Biochemist: What is the target, and where does the binder sit?

Structural biologist: It is the bifunctional (p)ppGpp synthetase/hydrolase from Bacteroidota, possibly just one domain. A 71-residue minibinder lies across helices near its N-terminus and the adjoining loops. All structures and binding outcomes here are computational estimates, not measurements.

Biochemist: The target sequence is: MIFKAIQFAAEKHSGQFRKGTNIPYMYHLMNVMKLLCDFDCTDEVITAGILHDVLEDTATTTEELERHFGKEVTSIVINDSEANKSLPWKTRKEITIQELNTTPLSSLYVAFADKFDNITAIDKDYTSIGEPFWSRFNAQKKEQLWYYSSLYAIFSNRLTSRNNQIDICLNKMKAILERLMLS

The starting binder is: MEELEEFSEEQKEIVKEKPKNPREALEQLYEFFEALIEFGVEKLGYSDEDVLEVFLQNYLPAYQKWEERQQ

Predicted starting complex, target first:
Amino acid sequence: MIFKAIQFAAEKHSGQFRKGTNIPYMYHLMNVMKLLCDFDCTDEVITAGILHDVLEDTATTTEELERHFGKEVTSIVINDSEANKSLPWKTRKEITIQELNTTPLSSLYVAFADKFDNITAIDKDYTSIGEPFWSRFNAQKKEQLWYYSSLYAIFSNRLTSRNNQIDICLNKMKAILERLMLS
Amino acid sequence: MEELEEFSEEQKEIVKEKPKNPREALEQLYEFFEALIEFGVEKLGYSDEDVLEVFLQNYLPAYQKWEERQQ
Repeated sequence: MIFKAIQFAAEKHSGQFRKGTNIPYMYHLMNVMKLLCDFDCTDEVITAGILHDVLEDTATTTEELERHFGKEVTSIVINDSEANKSLPWKTRKEITIQELNTTPLSSLYVAFADKFDNITAIDKDYTSIGEPFWSRFNAQKKEQLWYYSSLYAIFSNRLTSRNNQIDICLNKMKAILERLMLS
Repeated sequence: MEELEEFSEEQKEIVKEKPKNPREALEQLYEFFEALIEFGVEKLGYSDEDVLEVFLQNYLPAYQKWEERQQ
């Protein structure tokens, strides 16, 4: 199931790169997979982590996803997808923050791995590029930091002491946010 | 591509260590992914896309075949 998900994601995200870079999007997905393995997640959660953006970013349908990976994986991917992309950026993120307070743990693990890899990548790029880095995003620096700090509060509240590797990642995320806020 | 061929010989040795279960296989696959980036991109200067292609064409299929044999 998981090796099939890697192949499927590689095909669907072919030609997609991390925003503002020439790094294939597949690198992010492989990192999310590794984090979920370290968190001792189920095969369904790990599979959903690899596939978490196929509905948002590709022509993949929920019917196709369910046919290949079943209902549990598909449900997790749906839960981690934004329902209405036409809304303003801040409104969409406020909805995401509110939904994460009550989302099932399976979807919360995927969201955490995804956002942890994102904030780690932000930290690396900001260290290399400095303030011009923020021009890659539709939202301003302060709105991005508001979003990730809001996510951290939820992740910390719901995930602390569930797994040693999760606790390590929570501490790293906190440290990154503190550094970025002082910049 | 002589440097990538040399790296592929290391691949043969690691695949021979036969993972005991699917999670060990997945961890090995990720280790190869990291090693390919470090060696191919950072040390030898290949593009990220070329390294990803080597991963998908050579490493992933080896583990898919391993999985099939566990039936």

Taking the best design so far as the reference, what about the binder mutations Tyr30 to Asp, Leu52 to Tyr and Glu67 to Asp?

Structural biologist: In the binder's second helix, Tyr30 lies against the target's Met30, Met33 and Lys34 and hydrogen-bonds to Asn31. In its third, Leu52 meets target Pro24 and Met26, and Glu67 meets target Phe3. The variant ranks far lower, with no reliable placement. Putting a charge against methionines is plausibly costly, though any of the three could contribute.

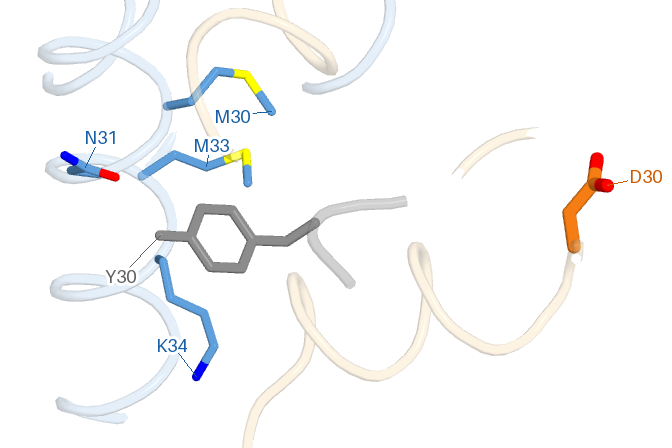
Tyr30 to Asp, overlaid on the reference pose near target Met30, Asn31, Met33 and Lys34, with the old side chain gray, the new orange and the target blue. In every panel, a dashed line is a polar contact in that particular model; only those that persist from model to model count as bonds in the text.

Biochemist: And Glu27 to Leu with Asp48 to His?

Structural biologist: Glu27, in the second helix, has no stable partner. Asp48, in the third, touches target Pro24 and Tyr27, hydrogen-bonding to the latter. The pair is predicted to improve binding and becomes the reference. Leu27 reaches target Lys34 and Cys37, while His48 meets Ile23 and Tyr27 and keeps the backbone hydrogen bond. Added nonpolar contact may explain the gain, from either mutation or both.

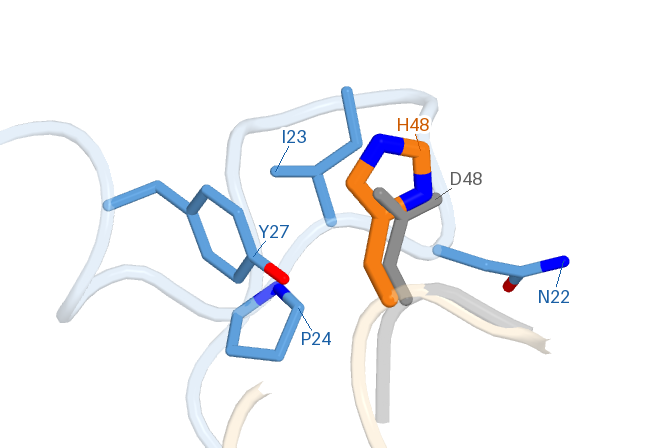
Asp48 to His beside target Asn22, Ile23, Pro24 and Tyr27.

Biochemist: What about Arg23 to Lys, Leu26 to Trp and Glu67 to Phe?

Structural biologist: Arg23 forms a salt bridge with target Asp43, Leu26 nestles among target Ile2, Phe3, Met33 and Cys37, and Glu67 now hydrogen-bonds to the target's Met1 backbone. The combination is computed to be unfavorable. Lys23 pairs with Asp40 instead, Trp26 trades Phe3 for Ile6, and Phe67 cannot make the hydrogen bond. That loss or tryptophan's bulk may be responsible.

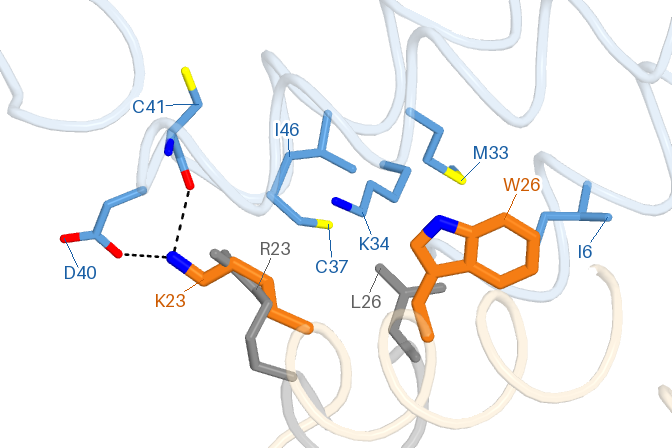
Leu26 to Trp and Arg23 to Lys near target Ile6, Met33, Cys37 and Asp40.

Biochemist: Tyr30 to Ile with Phe55 to Tyr?

Structural biologist: Both original rings rest on target Met30. This variant ranks much lower. Ile30 loses Met30 and the hydrogen bond to target Asn31, while Tyr55 still touches Met30. Isoleucine probably lacks the reach, although the new hydroxyl at 55 could also cost something.

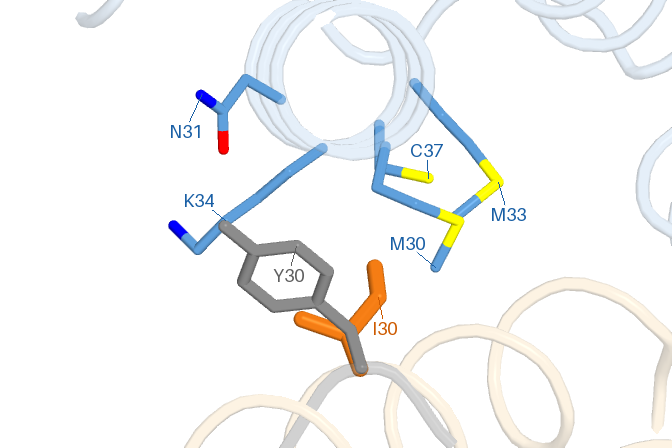
Tyr30 to Ile near target Met30, Asn31, Met33 and Lys34.

Biochemist: How about Phe55 to Ala, Leu60 to Ile and Glu67 to Ile?

Structural biologist: Phe55 covers target Met30, Leu60 spans target Phe3, Ile6 and Gln7, and Glu67 holds the target's N-terminus. The mutations are predicted to impair binding severely. Ala55 falls out of contact, Ile60 loses Phe3 and Ile67 gives up the hydrogen bond, so the losses may add up.

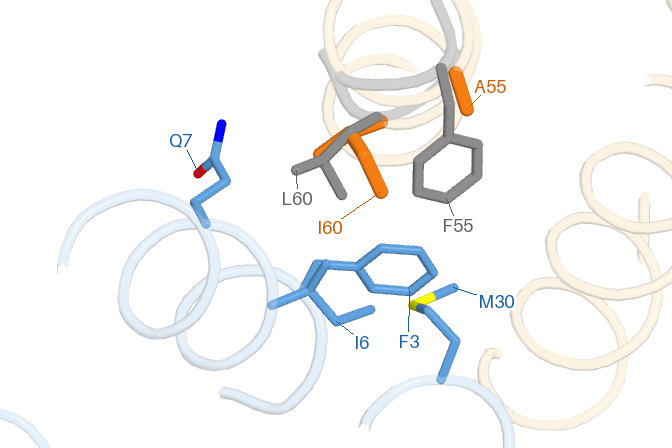
Leu60 to Ile and Phe55 to Ala near target Phe3, Ile6, Gln7 and Met30.

Biochemist: Ala25 to Gln, Ile37 to Trp and Leu60 to His?

Structural biologist: Ala25 and Leu60 both touch target Phe3, and Ile37 leans on target Tyr27. Together these are computed to be strongly unfavorable. Gln25 and Trp37 keep those partners, but His60 makes no lasting contact. A polar ring likely suits that largely hydrophobic spot poorly.

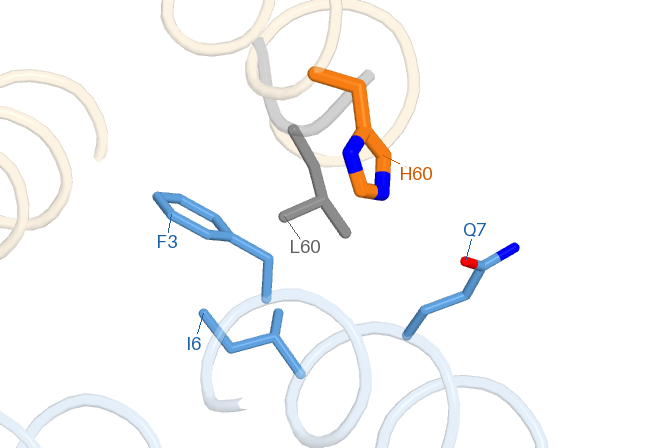
Leu60 to His near target Phe3, Ile6 and Gln7.

Biochemist: And Ala25 to Ile with His48 to Trp?

Structural biologist: Ala25 adjoins target Phe3, while His48 sits by target Ile23 and Tyr27. The pair ranks far lower. Ile25 retains Phe3, and Trp48 adds Pro24 but loses the backbone hydrogen bond to Tyr27. Either larger side chain may disturb the fit.

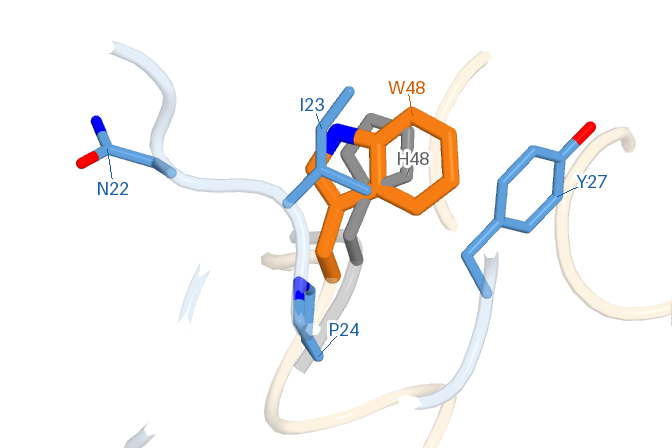
His48 to Trp beside target Ile23, Pro24 and Tyr27.

Biochemist: What of Leu29 to Val with His48 to Arg?

Structural biologist: Leu29, in the second helix, touches target Phe3, and His48 has its backbone bond to target Tyr27. This is predicted to impair binding. Both interactions survive, and Arg48 adds Pro24, so the contacts don't explain the drop.

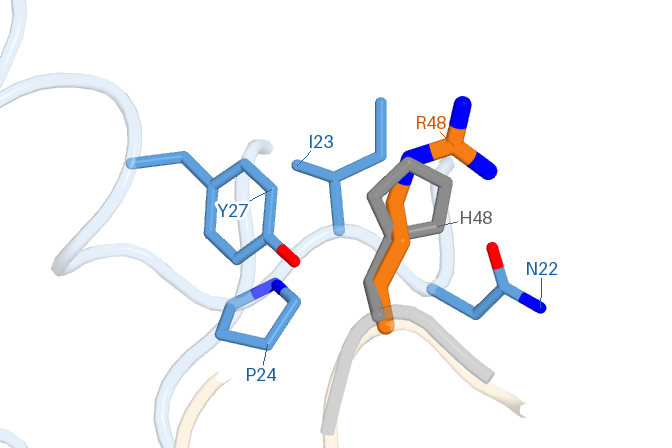
His48 to Arg beside target Ile23, Pro24 and Tyr27.

Biochemist: Phe33 to Ile with Glu67 to Ile?

Structural biologist: Phe33, in the second helix, bridges target Tyr27 and Met30, and Glu67 bonds to the target's Met1 backbone. The variant ranks much lower. Ile33 keeps only Tyr27, and Ile67 only Phe3. Less cover on Met30 and the missing hydrogen bond are both plausible causes.

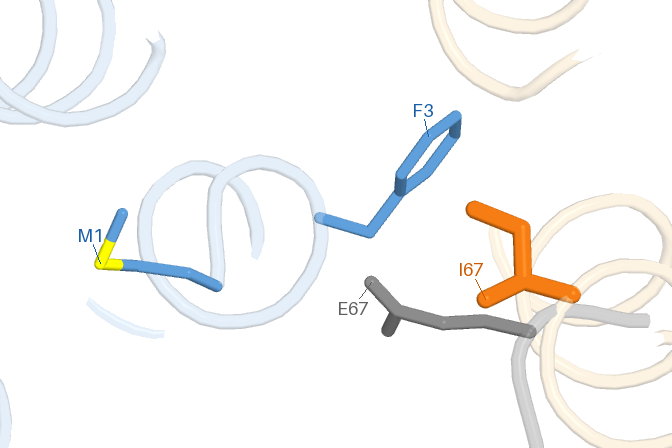
Glu67 to Ile near target Met1 and Phe3.

Biochemist: What happens with Leu26 to Lys, Glu49 to Tyr and Leu52 to Val?

Structural biologist: Leu26 occupies the hydrophobic patch around target Met33, Glu49 touches target Phe17 and Pro24, and Leu52 touches target Pro24 and Met26. The set is computed to be highly unfavorable. Lys26 loses most of the patch and pairs with target Asp43, while Tyr49 and Val52 keep only Pro24. The salt bridge apparently cannot repay the lost nonpolar contact.

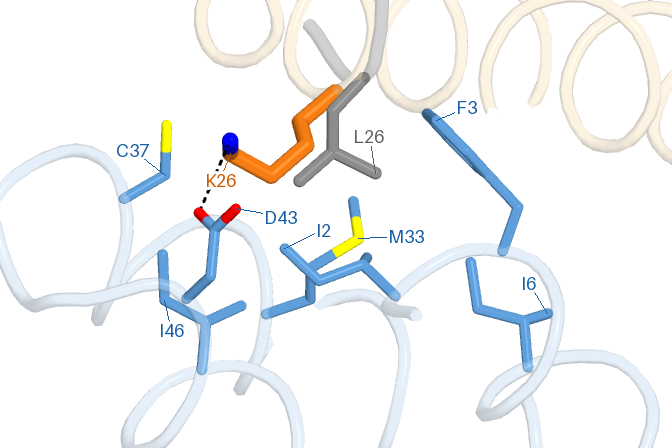
Leu26 to Lys near target Ile2, Met33, Asp43 and Ile46.

Biochemist: And Leu29 to Ile with Leu60 to His?

Structural biologist: Both leucines flank target Phe3. These mutations are predicted to impair binding greatly. Ile29 stays on Phe3, but His60 again disengages, and binder Ala25 and Glu67 lose Phe3 too. The recurrence casts suspicion on histidine here, without isolating it.

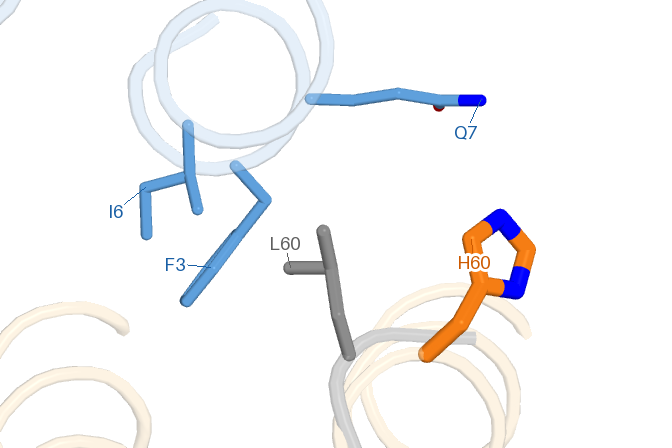
Leu60 to His beside target Phe3, Ile6 and Gln7.

Biochemist: Glu49 to His, Phe55 to Asn and Glu67 to Arg?

Structural biologist: The original residues meet target Phe17 and Pro24, Met30, and the N-terminus, respectively. The variant ranks far lower, and its position on the target is uncertain. Losing a hydrophobic ring while removing two negative charges may be too disruptive.

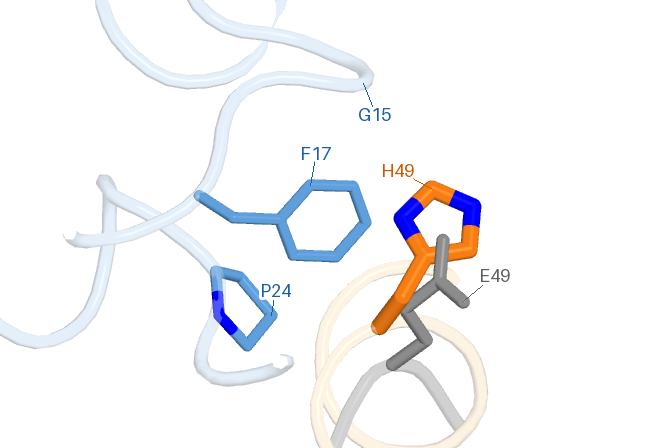
Glu49 to His near target Gly15, Phe17 and Pro24.

Biochemist: How about Leu26 to Ala, Leu29 to Phe and Glu31 to Asp?

Structural biologist: Leu26 touches target Ile2, Phe3, Met33 and Cys37, Leu29 touches just Phe3, and Glu31 has no regular partner. The combination is computed to be favorable and becomes the reference. Ala26 keeps only Met33, but Phe29 stretches across Phe3, Ile6 and Met30; Asp31 remains unengaged. Positions 26 and 29 are about a helical turn apart, so shrinking one may make room for a ring at the other.

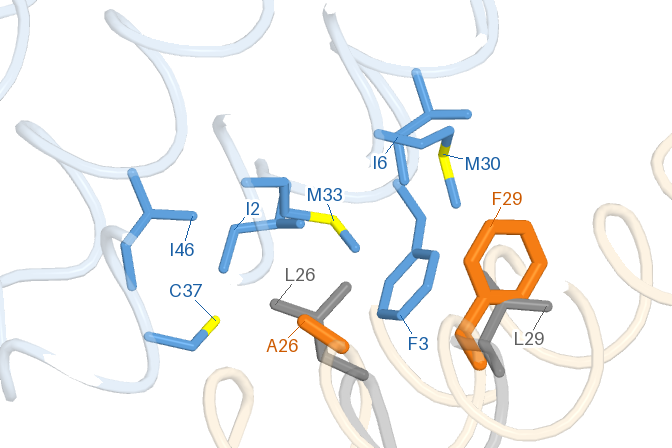
Leu26 to Ala and Leu29 to Phe among target Phe3, Ile6, Met30 and Met33.

Biochemist: From there, Phe55 to Trp with Glu67 to Arg?

Structural biologist: Phe55 still meets target Met30, and Glu67 now hydrogen-bonds along the target backbone from Met1 to Lys4. The pair is predicted to impair binding sharply. Arg67 loses contact altogether, and Trp55 stays on Met30 while binder Phe29 comes off it. The start of a helix exposes backbone NH groups, which probably suit a carboxylate better than arginine; tryptophan may also crowd Met30.

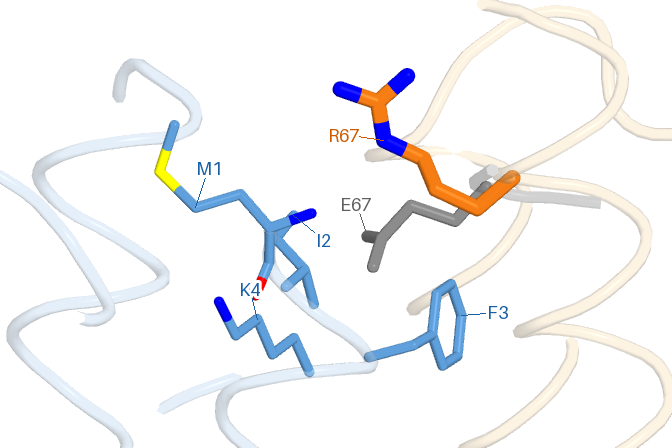
Glu67 to Arg near target Met1, Ile2, Phe3 and Lys4.

Biochemist: And Tyr63 to Phe with Gln64 to Leu?

Structural biologist: Both third-helix residues touch target Phe3, and Gln64 hydrogen-bonds to target Gln7. The variant ranks about the same, so the reference stays. Phe63 keeps Phe3, while Leu64 meets Phe3 and Lys4. The hydroxyl and hydrogen bond seem dispensable, or the new contact offsets their loss.

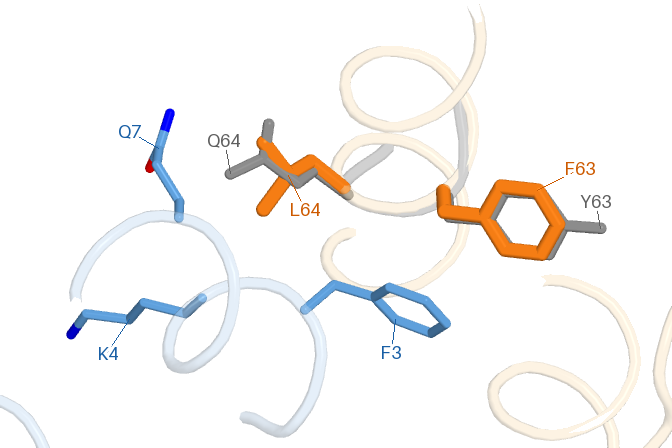
Gln64 to Leu and Tyr63 to Phe near target Phe3, Lys4 and Gln7.

Biochemist: What about Phe29 to Asp, Phe55 to Ala and Glu67 to Arg?

Structural biologist: Both phenylalanines cover target Met30, Phe29 also reaches Phe3 and Ile6, and Glu67 caps the target's first helix. This is computed to be very unfavorable, and no dependable binding arrangement emerges. Stripping both rings and reversing the cap's charge likely undermines the interface in several places.

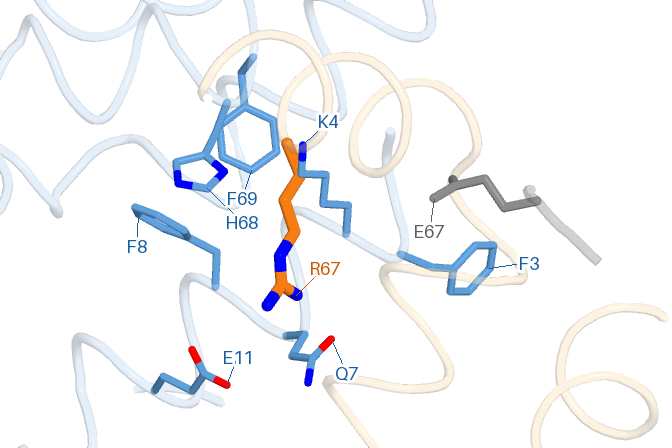
Glu67 to Arg, overlaid on the reference pose near target Phe3, Lys4 and Gln7.

Biochemist: Which design ranks highest overall?

Structural biologist: The one combining Leu26 to Ala, Glu27 to Leu, Leu29 to Phe, Glu31 to Asp and Asp48 to His. It ranks above the start, with a confidently predicted interface.

Its sequence is: MEELEEFSEEQKEIVKEKPKNPREAALQFYDFFEALIEFGVEKLGYSHEDVLEVFLQNYLPAYQKWEERQQ

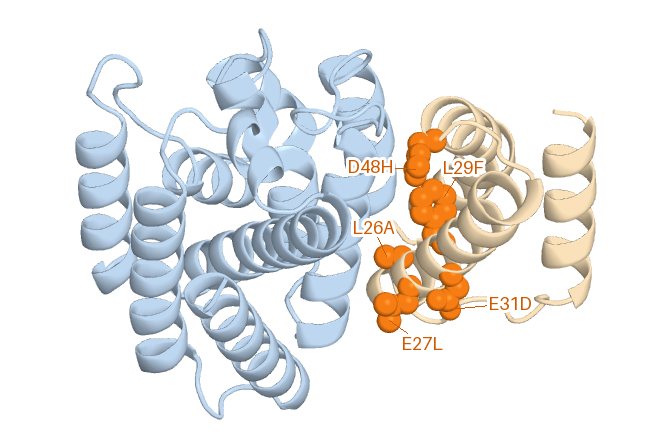
The final complex, with the target pale blue, the binder pale orange and side chains differing from the start as orange spheres.

Biochemist: So what does this target want from a binder?

Structural biologist: The predictions favor a hydrophobic center with polar anchors at its edges, though no mutation is assessed alone. That means aromatic binder residues at 29, 30, 33 and 55 around target Met30, with small Ala26 making way for Phe29. It also means leucines at 27 against target Lys34 and Cys37, at 52 against Pro24 and Met26, and at 60 against Phe3 and Ile6. At the edges, they favor His48 beside target Tyr27 and Glu67 capping the target's N-terminus, while binder positions 63 and 64 look more tolerant. They argue against charged or strongly polar side chains in the center, shrinking the rings around Met30, adding bulk at 25 or 48, and replacing the glutamate at 67.